Side-chain changes in a minibinder against Arabidopsis HCS1

The starting design was an 86-residue minibinder of strands and helices, and it had no reliably predicted way of sitting on its target, the chloroplastic biotin--protein ligase 1 (HCS1) of Arabidopsis thaliana. All structures here, and all gains, losses and neutral effects, were computed rather than measured.

Target sequence: AMESDASCSLVLCGKSSVETEVAKGLKNKNSLKLPDNTKVSLILESEAKNLVKDDDNSFNLSLFMNSIITHRFGRFLIWSPRLSSTHDVVSHNFSELPVGSVCVTDIQFKGRGRTKNVWESPKGCLMYSFTLEMEDGRVVPLIQYVVSLAVTEAVKDVCDKKGLPYIDVKIKWPNDLYVNGLKVGGILCTSTYRSKKFNVSVGVGLNVDNGQPTTCLNAVLKGMAPESNLLKREEILGAFFHKFEKFFDLFMDQGFKSLEELYYRTWLHSEQRVIVEDKVEDQVVQNVVTIQGLTSSGYLLAVGDDNQMYELHPDGNSFDFFKGLVRRKI

Starting binder: MTIKITFKIESNGLTIEVEVTVSDPEEAAEVFRLLLLFAELFGVEKVEIEVRVEENGKTYKFTVKAETPEEALRILEEIIKRVKEL

Each variant was made from the running best, initially this starting design. Edits always refer to the binder, and every residue numbered above 100 belongs to the target.

With N12M+G13K+L14M+T15E introduced into the binder, binding was predicted to stay about as poor as before. These edits rewrote a loop and the beginning of strand 2. Neither version had a dependable placement, so there were no contacts to compare, and the starting design stayed.

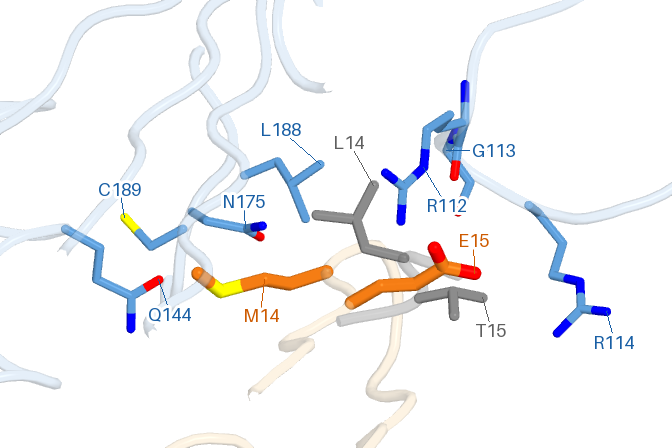
L14M and T15E near target Q144, N175 and C189, with the old binder laid onto the new pose, old side chains in gray, new ones in orange and target residues in blue. These views use one predicted model apiece and draw its polar contacts as dashes; the text goes by what most predictions agree on, which may be fewer bonds.

E30Y was expected to leave the complex just as weak. Trading an acid for an aromatic ring on helix 1 left the binder's position unresolved, and the edit was dropped.

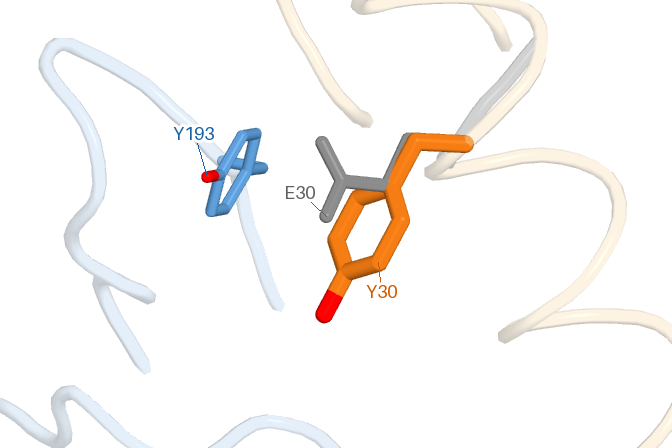
E30Y near target Y193, with the old binder laid onto the new pose.

G13K+L14M rendered the binder, by prediction, no more or less potent than the running best. A charged side chain in the loop and a more flexible one on strand 2 produced no convincing interface, and neither was kept.

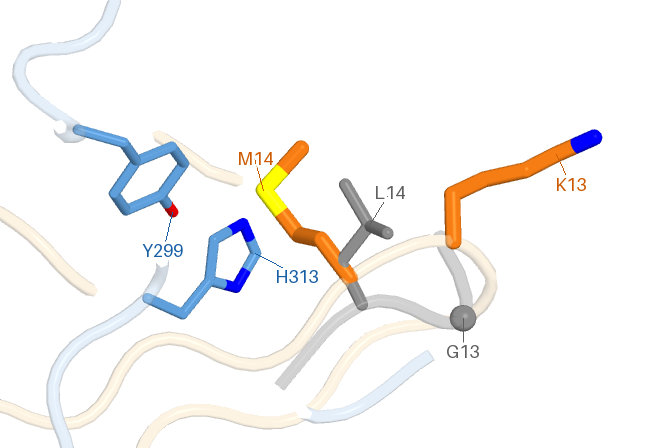
L14M and G13K with target Y299 and H313, the old binder overlaid on the new pose.

No effect on affinity was expected from N12M+T15E+V18I. The placement remained uncertain after these loop and strand 2 edits. The variant nevertheless became the running best, so M12, E15 and I18 were carried forward without any clear benefit.

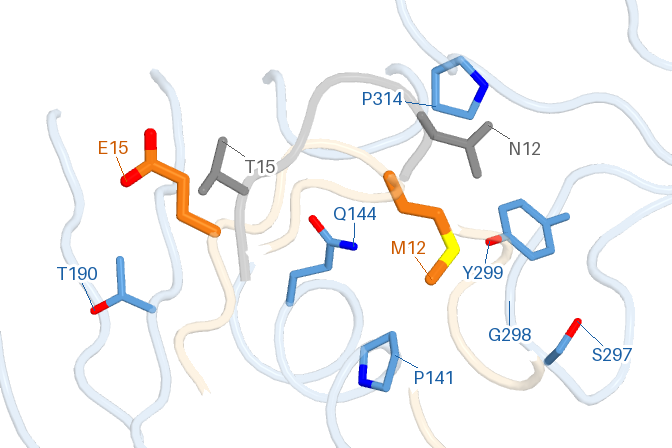
N12M and T15E near target P141, Q144, T190 and Y299, the old binder overlaid on the new pose.

When I18V+L34W was introduced, modelled binding stayed equally poor. Restoring the smaller valine on strand 2 and adding a tryptophan to helix 1 did not settle the binder on the target, and the pair was discarded.

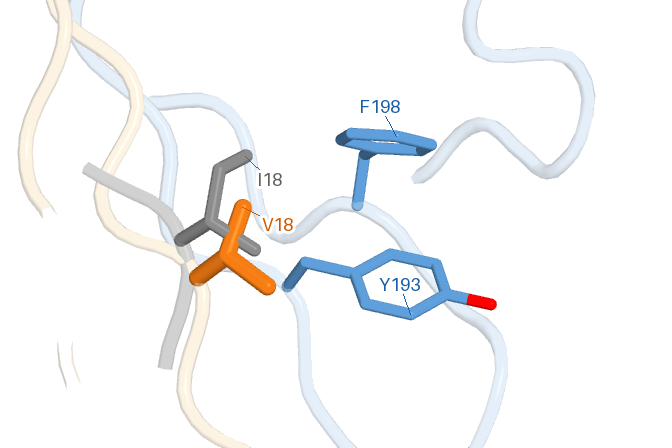
I18V with target Y193 and F198.

S11A+L14M+F38L was expected to strengthen the complex greatly, and it became the running best. A well-defined interface appeared. Binder M14 nestled among target V140, P141, I143, Q144, C189, T190 and V200, where a helix meets the sheet. Binder A11, on strand 1, rested against target P141, while L38 on helix 1 made no consistent contact.

A flexible, nonpolar methionine plausibly suited that largely hydrophobic site. However, L14M had already appeared twice without helping, so the gain seems to have depended on the accompanying edits or those carried forward earlier.

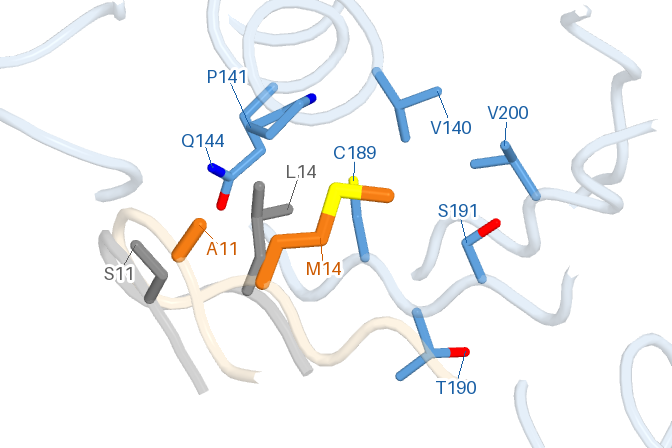
L14M and S11A with target V140, P141, Q144, C189, T190, S191 and V200.

I16L+E17S+E19D+F42V made the binder far less potent in the prediction and was rejected. In the running best, binder I16 lay against target P141, S191 and F198. The backbones of binder E17 and E19 paired with the target strand carrying S191 and Y193, and E19 formed a salt bridge with target R194. Binder F42 touched target R138 and P141 and made a backbone hydrogen bond to Y299.

After the edits, the binder could no longer be placed reliably. Losing a strand-favoring isoleucine, shortening the acid or removing the ring could each have hurt, but their effects were not separated.

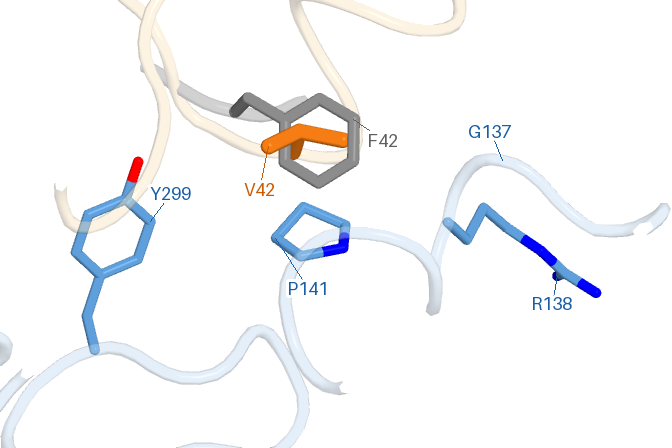
F42V with target G137, R138, P141 and Y299.

The predicted effect of G13K+I18V+L34W+L41E on affinity was beneficial, and all four edits were carried forward. Binder G13 had only grazed target Q144, whereas K13 lay against P174. Binder W34 reached target Y193, where the leucine had made no lasting contact. Binder positions 18 and 41 kept their respective partners, target Y193 and R138, while M14 lost its contact with target P141.

The aromatic contact, the lysine's long aliphatic stem and an acid beside an arginine were all plausible contributors, although no salt bridge was seen for E41. I18V+L34W and G13K had done nothing in earlier variants, perhaps because there had been no settled interface to extend.

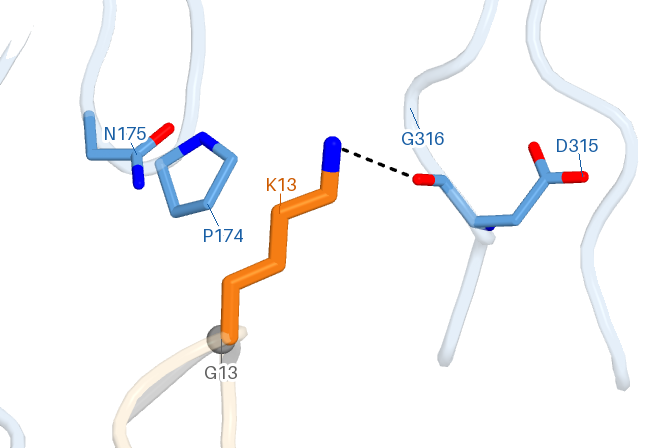
G13K with target P174, N175, D315 and G316.

With E41K introduced alone, binding was predicted to weaken sharply. Binder E41 had rested against target R138, and with lysine there the whole binder lost its defined placement. Repulsion between the two positive side chains was a reasonable explanation. E41 stayed.

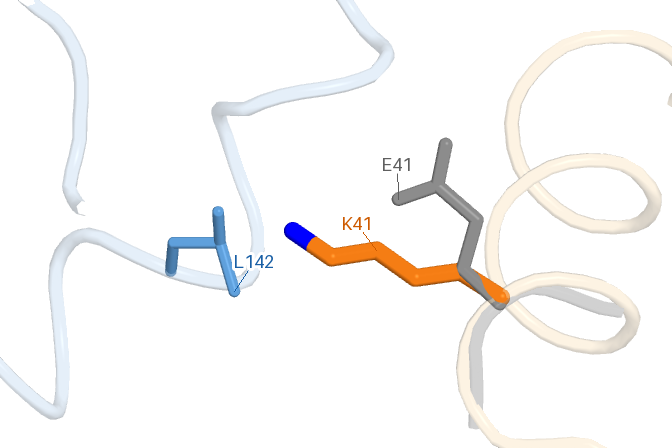
E41K near target L142, with the old binder laid onto the new pose.

E15Q was expected to leave the strength of the complex about unchanged. Binder position 15 kept its backbone hydrogen bond with target S191 and added one with C189. Binder K13 also gained a hydrogen bond to target N175 and contacts with N175 and F321. These additions brought no clear benefit, and the edit was not kept. Position 15 bonded through its backbone, which may explain why its charge mattered little.

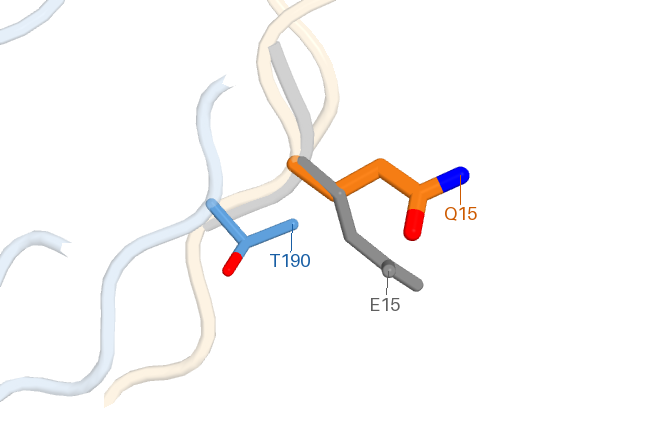
E15Q beside target T190.

E41K+E45D+T68D rendered the modelled binder far less potent than the running best and was discarded. The binder sat differently, and K41 had no stable contact in place of the one E41 had made with target R138. Binder loop positions 45 and 68 had no regular partners before or after. The lysine was the likeliest cause, since it had done comparable damage alone.

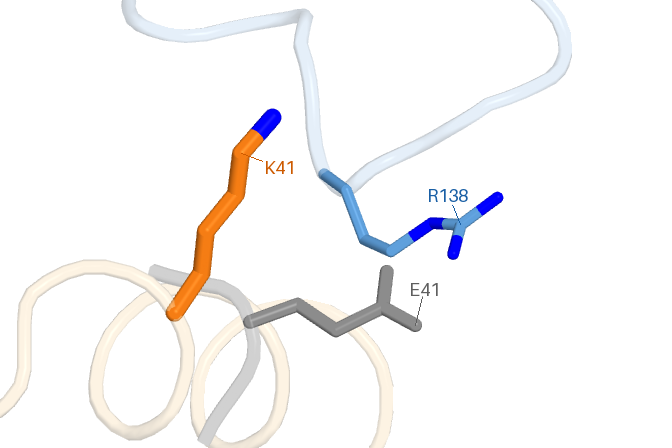
E41K with target R138.

The computed effect of E17V+E19T+L37E on affinity was detrimental, so the running best stood. Binder V17 preserved the backbone hydrogen bonds with target S191 and Y193, and position 37 stayed out of steady contact. Binder T19, however, merely brushed target Y193, where E19 had formed a salt bridge with R194. Losing that charge pair was the most visible explanation, though no variant tested it alone.

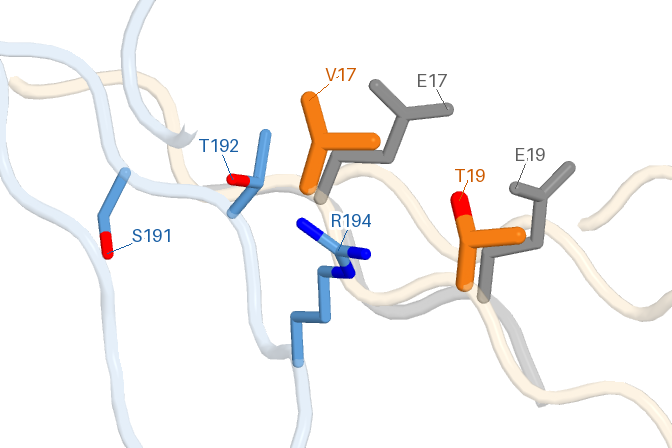
E17V and E19T with target S191, T192 and R194.

When V18I+E41Y was introduced, predicted binding improved greatly, and this became the running best. Binder I18 touched target F198 as well as Y193, and Y41 touched target S297 as well as R138. Elsewhere, binder M14 gained contact with target S191, binder L38 met target R138, and binder E19 regained its backbone hydrogen bond with target Y193.

Position 41 evidently did not need a negative charge. An aromatic face can lie along an arginine and interact favorably with its charge, while isoleucine's extra carbon may have filled space beside the target's two rings. Either edit, or both, could have driven the gain.

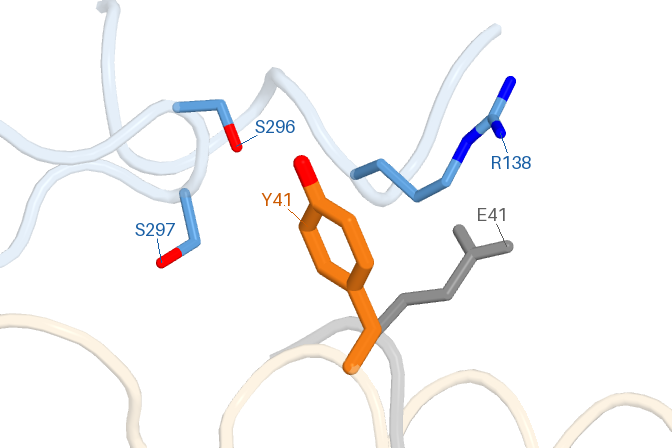
E41Y with target R138, S296 and S297.

M14I+I18Y+L38Q was expected to leave the complex about as strong as before, and it was not adopted. Binder I14 retained target P141, Q144 and C189 but gave up V140, I143, T190 and S191. Binder Y18 kept target Y193 and F198, while Q38 only skimmed R138, where L38 had met both G137 and R138. Binder E19 gained target T192, whereas W34 lost target F198 and F42 lost target G137. The thinner contacts did not explain the neutral result, though the larger ring at position 18 may have offset some losses.

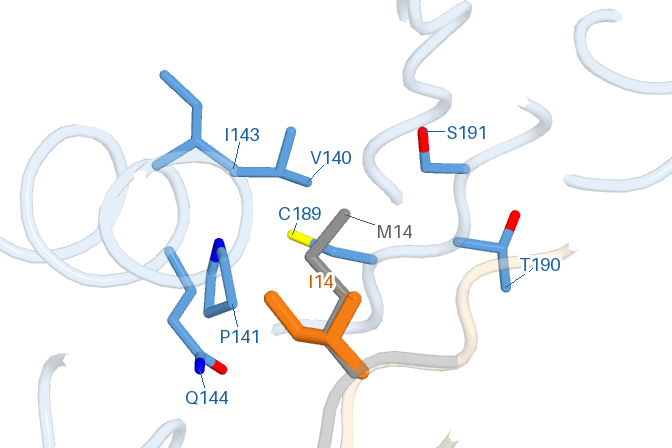
M14I with target V140, P141, I143, Q144, C189, T190 and S191.

Y41W+K84R made the binder more potent by prediction, and both edits were kept. Binder W41 held the tyrosine's contacts with target R138 and S297, reached S296, and formed a hydrogen bond to the backbone of R138. Indole offers a broader face together with an NH donor, which seemed to suit this spot. Binder position 84, on helix 2, had no persistent target contact with either side chain, so the tryptophan was the more likely contributor, although it was not tested separately.

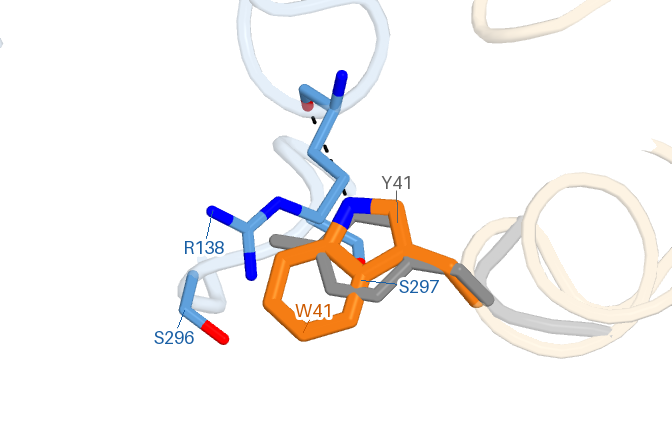
Y41W with target R138, S296 and S297.

The expected effect of I18F on affinity was strongly detrimental, and I18 stayed. The binder adopted a different pose, with position 18 leaving target Y193 and F198 for V140, P141, C189 and S191, around the site binder M14 had occupied. Size alone was an unsatisfying explanation, because tyrosine had been tolerated here alongside M14I+L38Q. The fit of a ring may have depended on those other edits or on the tyrosine hydroxyl.

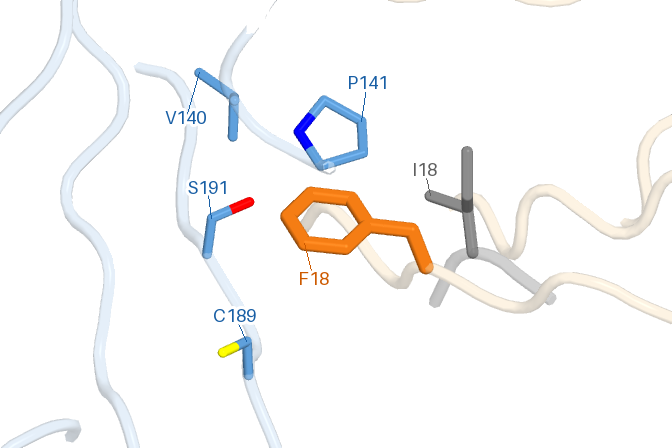
I18F with target V140, P141, C189 and S191, the old binder overlaid on the new pose.

With V20I+F42Y introduced, binding was predicted to stay about the same. Binder I20 touched target Y193 just as valine had. Binder Y42 kept the contacts with target G137, R138 and P141 and the backbone hydrogen bond to Y299, while adding contact with S297 and hydrogen bonds to the backbones of G137, R138 and V139. Binder E45 also reached target L325. The new bonds may only have repaid the cost of taking a hydroxyl out of water. Neither edit was kept.

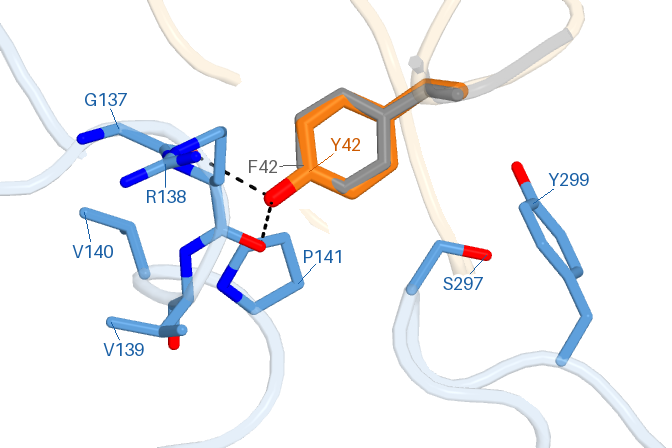
F42Y with target G137, R138, V139, P141, S297 and Y299.

The overall best was the variant that added Y41W+K84R. It differed from the start by S11A+N12M+G13K+L14M+T15E+V18I+L34W+F38L+L41W+K84R, had a confidently modelled interface, and was predicted to bind far better.

Final binder: MTIKITFKIEAMKMEIEIEVTVSDPEEAAEVFRWLLLLAEWFGVEKVEIEVRVEENGKTYKFTVKAETPEEALRILEEIIKRVREL

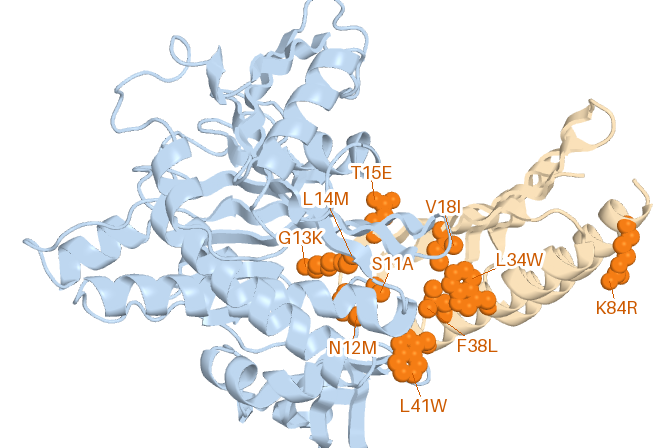
The whole final complex, with the target pale blue, the binder pale orange and side chains that differ from the start as orange spheres.

Against this target, the predictions favored a binder strand that paired with target S191 and Y193 through the backbones of positions 15, 17 and 19. That pairing survived glutamine at 15 and valine at 17, while glutamate at 19 also supplied a salt bridge to target R194. The intervening side chains were nonpolar: M14 and I16 lay between the target's helix and sheet around P141, I18 lay against target Y193 and F198, and V20 touched Y193. Binder W34 covered the same two rings from helix 1. In the binder loop, M12 met target P141, W173, G298 and Y299, and K13 met P174.

Around target R138, the predictions favored a large aromatic at binder position 41, with tryptophan in the best design, supported by L38 and by phenylalanine or tyrosine at 42. They argued most clearly against lysine at 41 and phenylalanine at 18, each very damaging alone. Shortening or neutralizing E19 and removing the ring at 42 also looked risky, though those edits came only in groups. Extra hydrogen bonds from positions 15 and 42 brought no clear gain in predicted binding.